# A nanobody against HicB from Prevotella bivia

The target is the pilus assembly protein HicB from Prevotella bivia. The site addressed by this nanobody spans several strands, their neighboring loops and a helical surface.

Target sequence: MKKIVAIIEKGQDGGYAIYAADETIPVVADGLSEEETRQAFSNNLHEQALYIKEKTGMLPKWYDKKMEVEYRYDMSAFFLSFPFINATELARALGLNPSLLRKYKNGLAKASEKQKNMIQEEFDKIVNRLTLVKF

Starting nanobody sequence: EVQLVESGGGLVQAGGFLRLSCELRGSTSDKFPVAWFRQAPGKEREFVAGMYKSAYYAEFVKGRFTISRDNAKSTVYLQMSSLKPEDTAIYFCARLVSYLFIDELPSVAYWGRGTQVTVSS

Structure prediction before any mutation:
């Protein structure tokens, strides 16, 4: 089963943008809500694949009608989507350099795949702890 | 819905210049392909210029028009110079779903309402 990684960006005025992490997949979508934009991106993948077949005679190699899309936030989009999360305090909780995470938040640096995986692992630990909290 | 708002059209004499603007409301990533199309009376809508990472132009432009974008203002521009009566048309800003076929109508996700450009003499 093929998996397409899609990156979610969010504008400060509330709009969403989604594009494939693999630049050979030339499909984009935008919208005013995340849910709407995710749906548009998925639809655009199918429609553009069919259009590519019409134009070239072949479906693109990235297309499989059983394909799944894995959505990942751009780091800046994450902080815009969860404005109650302080980047400095989150970095401390994750064991990361706060200055570096603030650069990711502001789009001044991009995390490597290895760094994203490390961040995800520590982030998952925090999420698991939060699900255990009772009031 | 994403909205595109064109402005800057008007009446101009042949040989003149005009700058069209398109405000892209919503997300404004430079990862979005954008384009200008035009439609003269009785003709089909045709590609003028497009931009993703690089600018692309229809052959009839011949260096007379320049597309650019200002991501800080969420705005795309079409600078038109050496205007000819044949450039008379409604000019449409477009946001695209694909950057593979930037100059083709099926790649367009959203159209603006258009701005009239009229070149006299």
């Amino acid at each position: 089963m093929k998996k397409i990684v899609a990156i979610i960006e969010k504008g400060q005025d509330g709009g969403y943008a989604i594009y494939a992490a693999d630049e050979t997949i030339p499909v984009v979508a935008d919208g005013l809500s995340e849910e709407e934009t995710r749906q548009a991106f998925s639809n655009n993948l199918h429609e553009q694949a069919l259009y590519i077949k019409e134009k070239t005679g072949m479906l693109p190699k990235w297309y499989d009608k059983k394909m799944e899309v894995e959505y990942r936030y751009d780091m800046s989009a994450f902080f815009l989507s969860f404005p109650f999360i302080n980047a400095t305090e989150l970095a401390r909780a994750l064991g990361l350099n706060p200055s570096l995470l603030r650069k990711y938040k502001n789009g001044l640096a991009k995390a490597s795949e290895k760094q994203k995986n490390m961040i995800q692992e520590e982030f998952d630990k925090i999420v698991n702890r939060l699900t255990l909290v009772k009031f | 819905e994403v909205q595109l708002v064109e402005s800057g059209g008007g009446l101009v004499q042949a040989g003149g210049f005009l700058r069209l603007s398109c405000e892209l409301r919503g997300s404004t990533s430079d990862k979005f392909p954008v384009a200008w199309f035009r439609q003269a009376p009785g003709k089909e809508r045709e590609f003028v210029a497009g931009m993703y990472k690089s600018a692309y132009y229809a052959e009839f432009v011949k260096g007379r028009f320049t597309i650019s974008r200002d991501n800080a203002k969420s705005t795309v521009y079409l600078q038109m110079s050496s205007l000819k009566p044949e450039d008379t048309a409604i000019y449409f800003c477009a946001r695209l779903v694909s950057y593979l076929f930037i100059d083709e109508l099926p790649s367009v996700a959203y159209w603006g309402r258009g701005t009239q450009v009229t070149v006299s003499s």

All structures and effects described here come from a prediction model and may not match real binding. Residues are numbered sequentially along each chain, without an antibody numbering scheme. Each step makes one swap in the parent, the best design so far, and is compared with it.

## CDR3 along the target's strand and helix

What does Y99->I do in the binder's CDR3 loop?

The variant is predicted to bind worse, and the parent stays. Y99 hydrogen bonds to the backbone of target E23 and I25, pairs its own backbone with target P26, and rests against target P26 and V28. With isoleucine the nanobody cannot be placed reliably, so there are no new contacts to explain the decline.

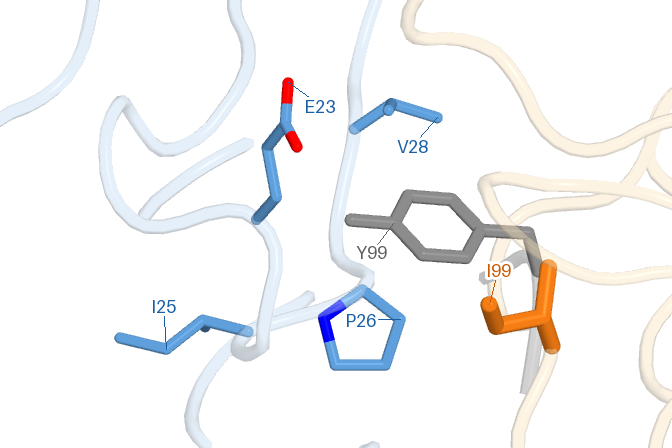
Y99->I is shown with the old side chain in gray, the new one in orange, and target E23, I25, P26 and V28 in blue. Only one of the repeated predictions is pictured each time, with dashes for its possible hydrogen bonds; the text goes by what most predictions agree on, which may be fewer bonds.

How does the design respond to E104->M, which removes a charge from CDR3?

Predicted binding is about the same, so the swap is set aside. Glutamate forms a hydrogen bond with target Y51 and a salt bridge with target K55, whereas methionine simply lies against Y51. Nonpolar contact with the ring may make up for the lost polar bonds.

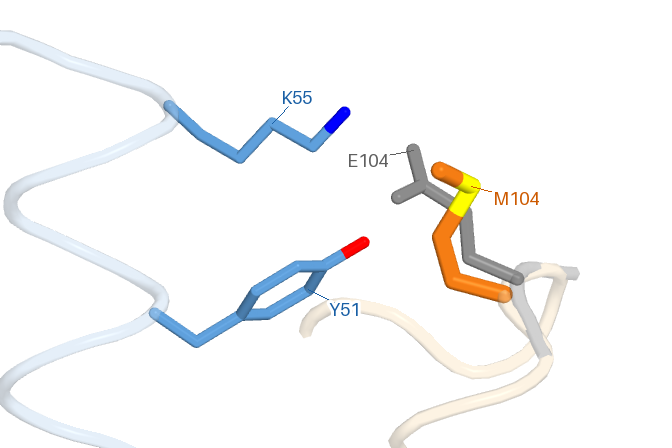
E104->M appears beside target Y51 and K55.

What follows from V97->S, a smaller, polar residue early in CDR3?

The variant is expected to bind much like the parent, which is kept. Serine gives up valine's packing against target N44 and Q48 but retains the backbone hydrogen bond with target V28. That bond needs no particular side chain, which may explain the tolerance.

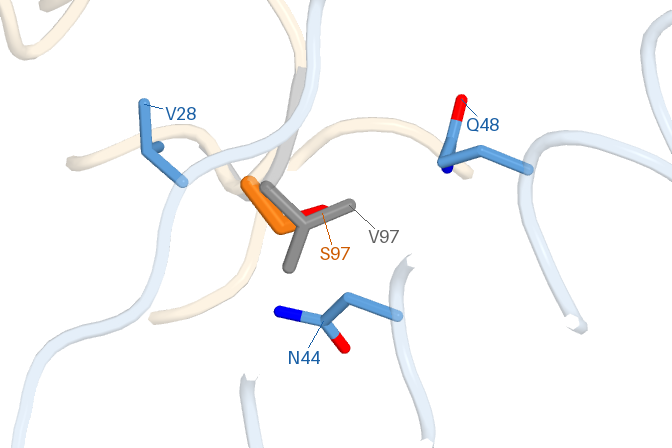
V97->S is drawn with target V28, N44 and Q48.

What happens when Y110->G removes the side chain at the end of CDR3?

This design is predicted to bind better and becomes the parent. Tyrosine hydrogen bonds to the backbone of target D30, while glycine makes no lasting contact with the target. The contacts do not explain the gain, though losing the ring might let the loop settle differently.

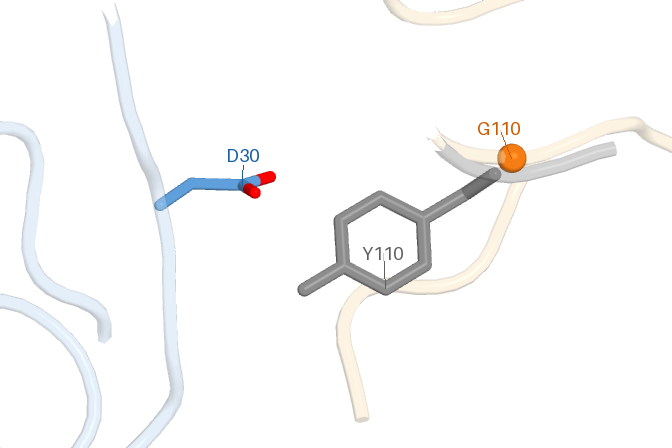
Y110->G is shown with target D30.

With G110 in place, how does Y99->T fare in CDR3?

It is predicted to bind better, and T99 is carried forward. Threonine keeps the backbone pairing and packing with target P26 but drops tyrosine's hydrogen bonds to target E23 and I25. Nearby, binder S98 loses its bond to target P26 and its packing against target Q48, and binder L100 leaves target I52.

These losses offer no clear reason for an improvement. Threonine is branched like isoleucine but smaller and more polar, which may suit this spot, although the two are tried in different parents.

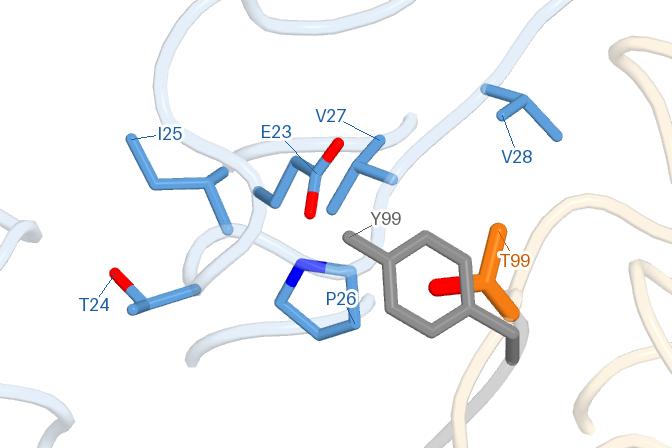
Y99->T appears alongside the target stretch from E23 to V28.

## CDR1 and the target's strands

Does K31->R, an exchange of positive side chains in CDR1, change anything?

Predicted binding holds level, and K31 stays. Both residues lie against target Y19. Arginine also packs against target E23, forms a salt bridge with it and hydrogen bonds to the backbone of target A20. Meanwhile, binder V2 loses contact with target D30, and binder S29 loses its bond to target E9, so gains and losses may cancel.

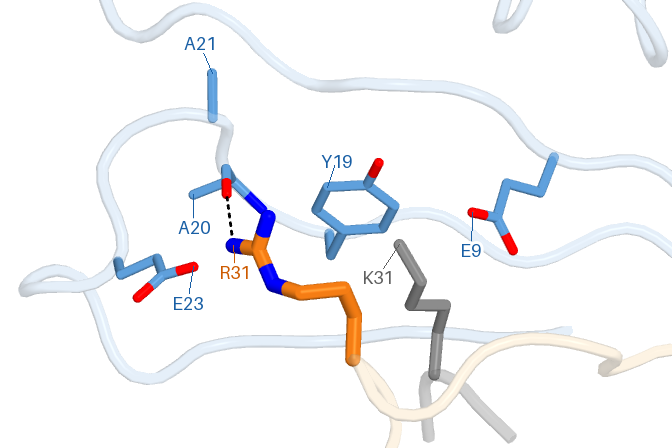
K31->R is drawn among target E9, Y19, A20, A21 and E23.

What comes of F32->I, which trades an aromatic ring for a branched chain in CDR1?

The nanobody is predicted to bind better, making this the new parent. Just before the swap, phenylalanine touches only target D30. Isoleucine nestles against target A17, V28, A29 and D30, although binder P33 eases away from target V28. The compact hydrophobic chain probably fits this largely nonpolar patch more closely than the flat ring.

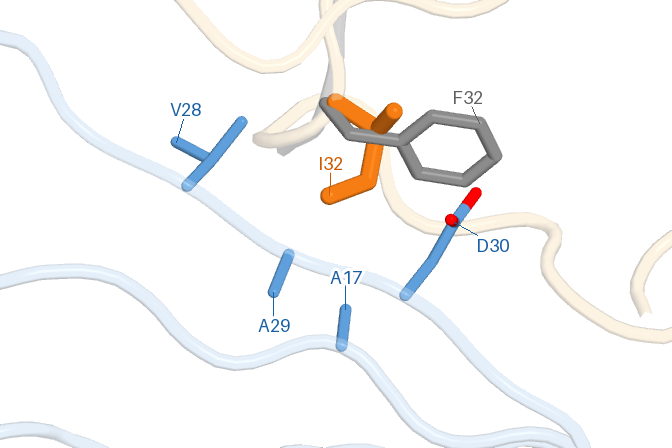
F32->I is shown with target A17, V28, A29 and D30.

How does S29->L, a larger and nonpolar residue in CDR1, compare?

There is little change in predicted binding, and serine is retained. Its hydrogen bond to target E9 disappears, and leucine finds no stable partner. Binder K31 gains packing against target E9, as does binder P33 against target V28, but the binder's own D30 comes close to the like charge of target E9. These mixed effects may balance.

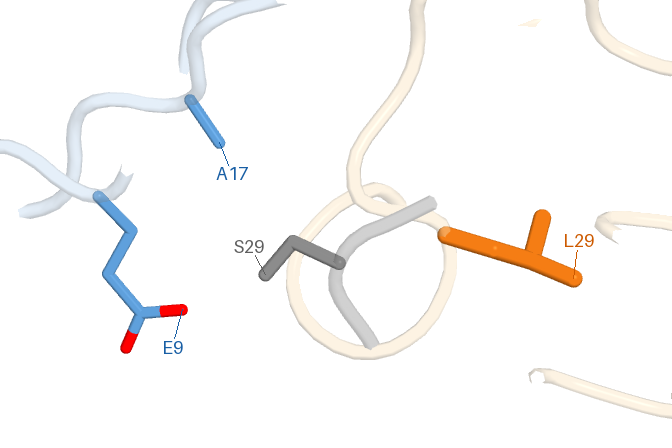
S29->L appears with target E9 and A17.

## CDR3 and CDR1 around the target's loop and strands

What does T99->Y do, returning tyrosine to CDR3 now that I32 is present?

The two designs are predicted to bind about equally, so T99 remains. Tyrosine again bonds to the backbone of target E23 and I25 and touches target V28, and the contacts that binder S98 and L100 gave up return. Threonine's earlier advantage therefore seems to depend on the rest of the binder. Both residues keep the backbone bond and packing with target P26.

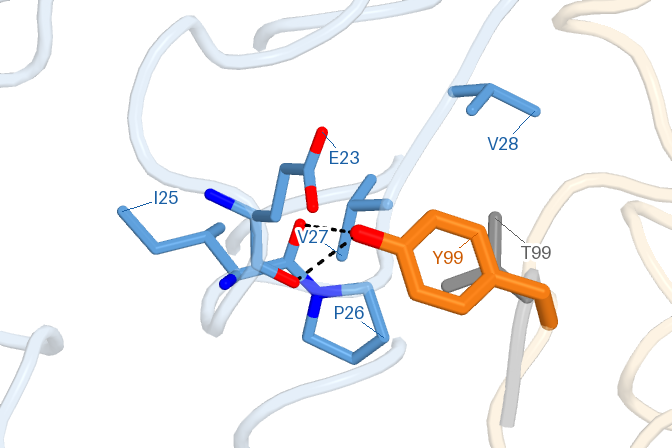
T99->Y is drawn beside target E23, I25, P26, V27 and V28.

And how does K31->R behave in CDR1 with isoleucine next door?

Expected binding is again essentially unchanged, and lysine stays. In this parent, either residue forms a salt bridge with target E9 and leans on target Y19. A long, positively charged side chain of either kind appears to serve.

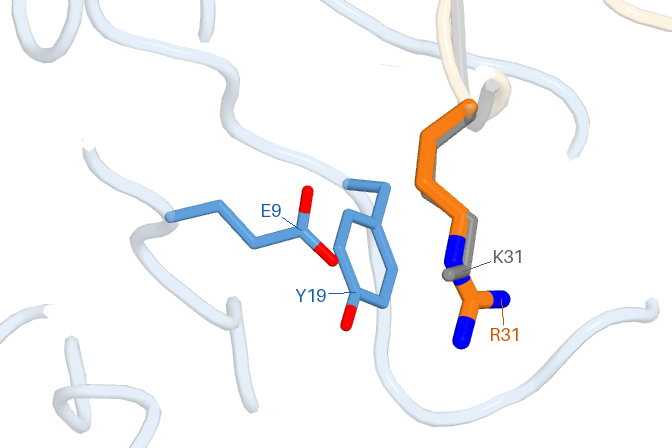
K31->R is shown next to target E9 and Y19.

What is the effect of P33->G in CDR1?

The variant is predicted to bind worse, so proline is kept. P33 only grazes target V28, and glycine has no persistent contact. New hydrogen bonds appear from the backbones of binder S27 and P106 to target D13 and Q48, respectively, so the contacts do not account for the decline. Proline's rigid ring may hold CDR1 in a shape that flexible glycine cannot maintain.

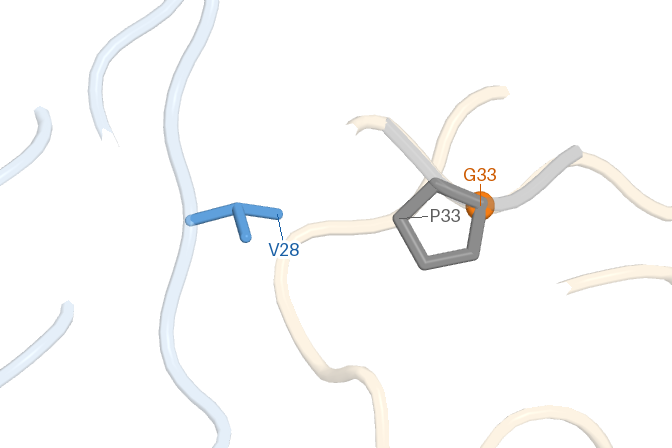
P33->G appears with target V28.

## CDR3 from the helix contacts to the loop's base

How does V97->S fare in CDR3 now that the parent carries I32, T99 and G110?

It makes no real difference to predicted binding and is not adopted. The backbone bond with target V28 again survives while packing against target N44 and Q48 is lost. Binder S98 now hydrogen bonds to target Q48 and binder F101 rests against it, so these neighbors may compensate.

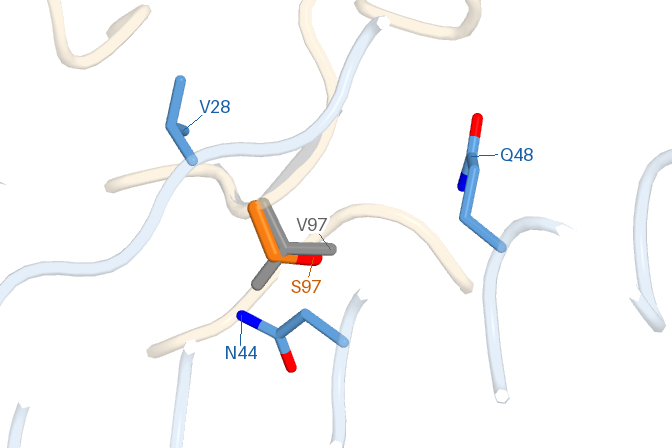
V97->S is shown near target V28, N44 and Q48.

What about F101->H, which puts a more polar ring in the middle of CDR3?

This design is predicted to bind about as well as the parent, and F101 stays. Phenylalanine covers Y51, I52 and K55 on the target helix. Histidine keeps Y51 and K55 but loses I52, while the backbone of binder P106 gains a hydrogen bond to target Q48. The smaller ring seems to preserve enough of the packing.

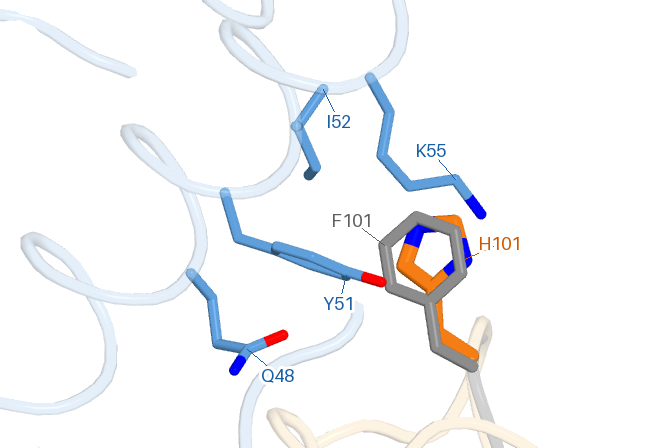
F101->H is drawn with target Q48, Y51, I52 and K55.

Does it matter if V97->T introduces a hydroxyl into CDR3 while keeping the branched shape?

Modelled binding stays about level, leaving valine in place. Threonine retains the backbone bond with target V28 and the packing against target N44, and it meets target Q48 through a backbone hydrogen bond instead of packing. Binder S98 and F101 also pick up target Q48, as they do with serine. All the residues tried here share the V28 bond, suggesting that the backbone matters most.

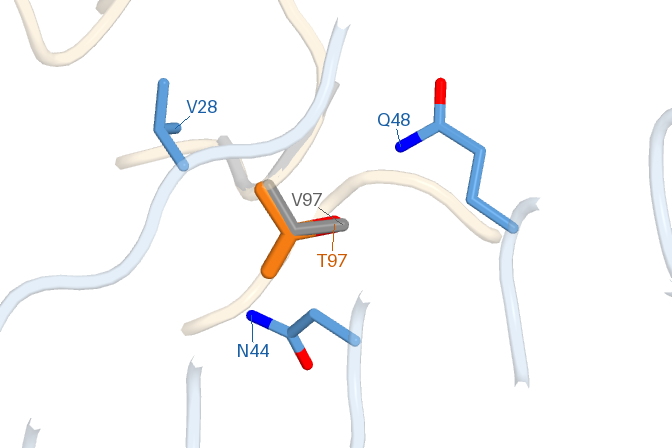
V97->T appears beside target V28, N44 and Q48.

What happens when E104->D shortens an acidic side chain in CDR3?

The prediction is for similar binding, and the parent stands. Like glutamate in this parent, aspartate hydrogen bonds to target Y51, lies against it and forms a salt bridge with target K55. Since methionine is also tolerated in the starting design, contact with Y51 may be sufficient without the charge.

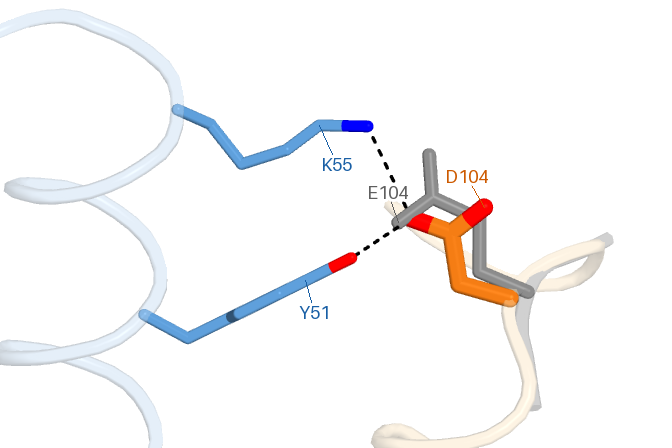
E104->D is shown with target Y51 and K55.

How does R95->Y, at the base of CDR3, affect the design?

It is predicted to bind worse, and R95 is retained. Arginine both packs against target D30 and forms a salt bridge with it. Tyrosine keeps only the packing, and binder V2 also loses contact with target G31. The likeliest reading is that this acidic spot favors a positive partner, which a neutral ring cannot supply.

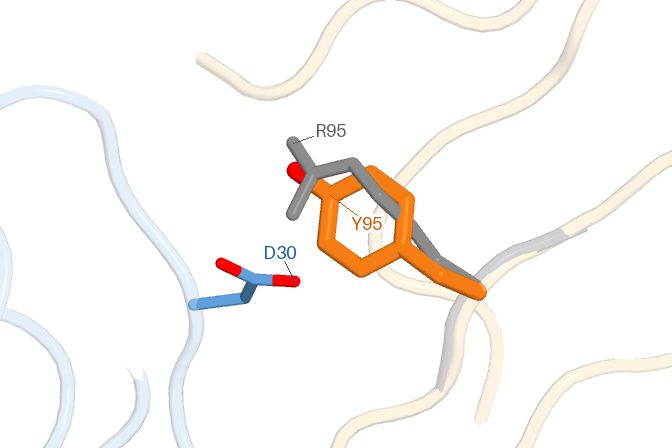
R95->Y is drawn next to target D30.

## The whole interface

The best design of the series carries F32->I + Y99->T + Y110->G. It is predicted to bind far better than the starting nanobody, and its interface is modelled with confidence.

Final nanobody sequence: EVQLVESGGGLVQAGGFLRLSCELRGSTSDKIPVAWFRQAPGKEREFVAGMYKSAYYAEFVKGRFTISRDNAKSTVYLQMSSLKPEDTAIYFCARLVSTLFIDELPSVAGWGRGTQVTVSS

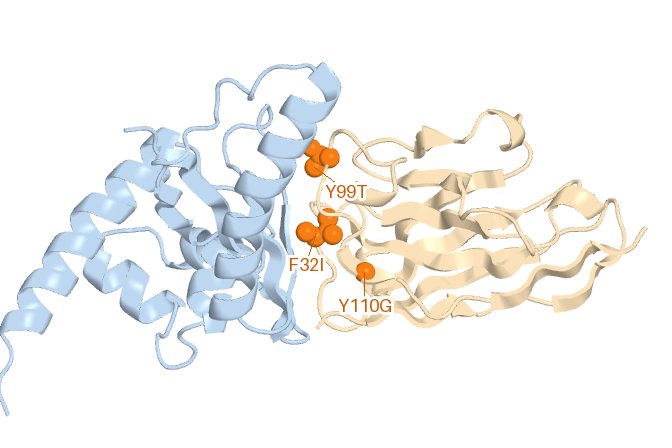
The final complex shows the target in pale blue and the binder in pale orange, with orange spheres marking the side chains that differ from the start.

On the target's strands, the predictions favor a compact hydrophobic residue at binder position 32, where isoleucine meets target A17, V28, A29 and D30. Positive side chains face the surrounding acids: binder R95 pairs with target D30, binder K31 with target E9, and binder K53, which is never varied, with target E23. Position 31 accepts lysine or arginine.

In CDR3, the favored designs keep backbone hydrogen bonds from binder positions 97 and 99 to target V28 and P26. Valine, serine and threonine all serve at 97, while threonine or tyrosine suits 99. Against target Y51 and K55 on the helix, binder position 101 takes phenylalanine or histidine, and 104 takes either acid or methionine. Glycine is preferred to tyrosine at binder position 110, despite making no lasting contact.

The predictions argue against giving up the binder's arginine at 95 for tyrosine, replacing its proline at 33 with glycine or, at least in the starting design, placing isoleucine at 99. They also give no reason to add contacts for their own sake, since the extra bonds made by arginine at 31 or tyrosine at 99 bring no gain in predicted binding.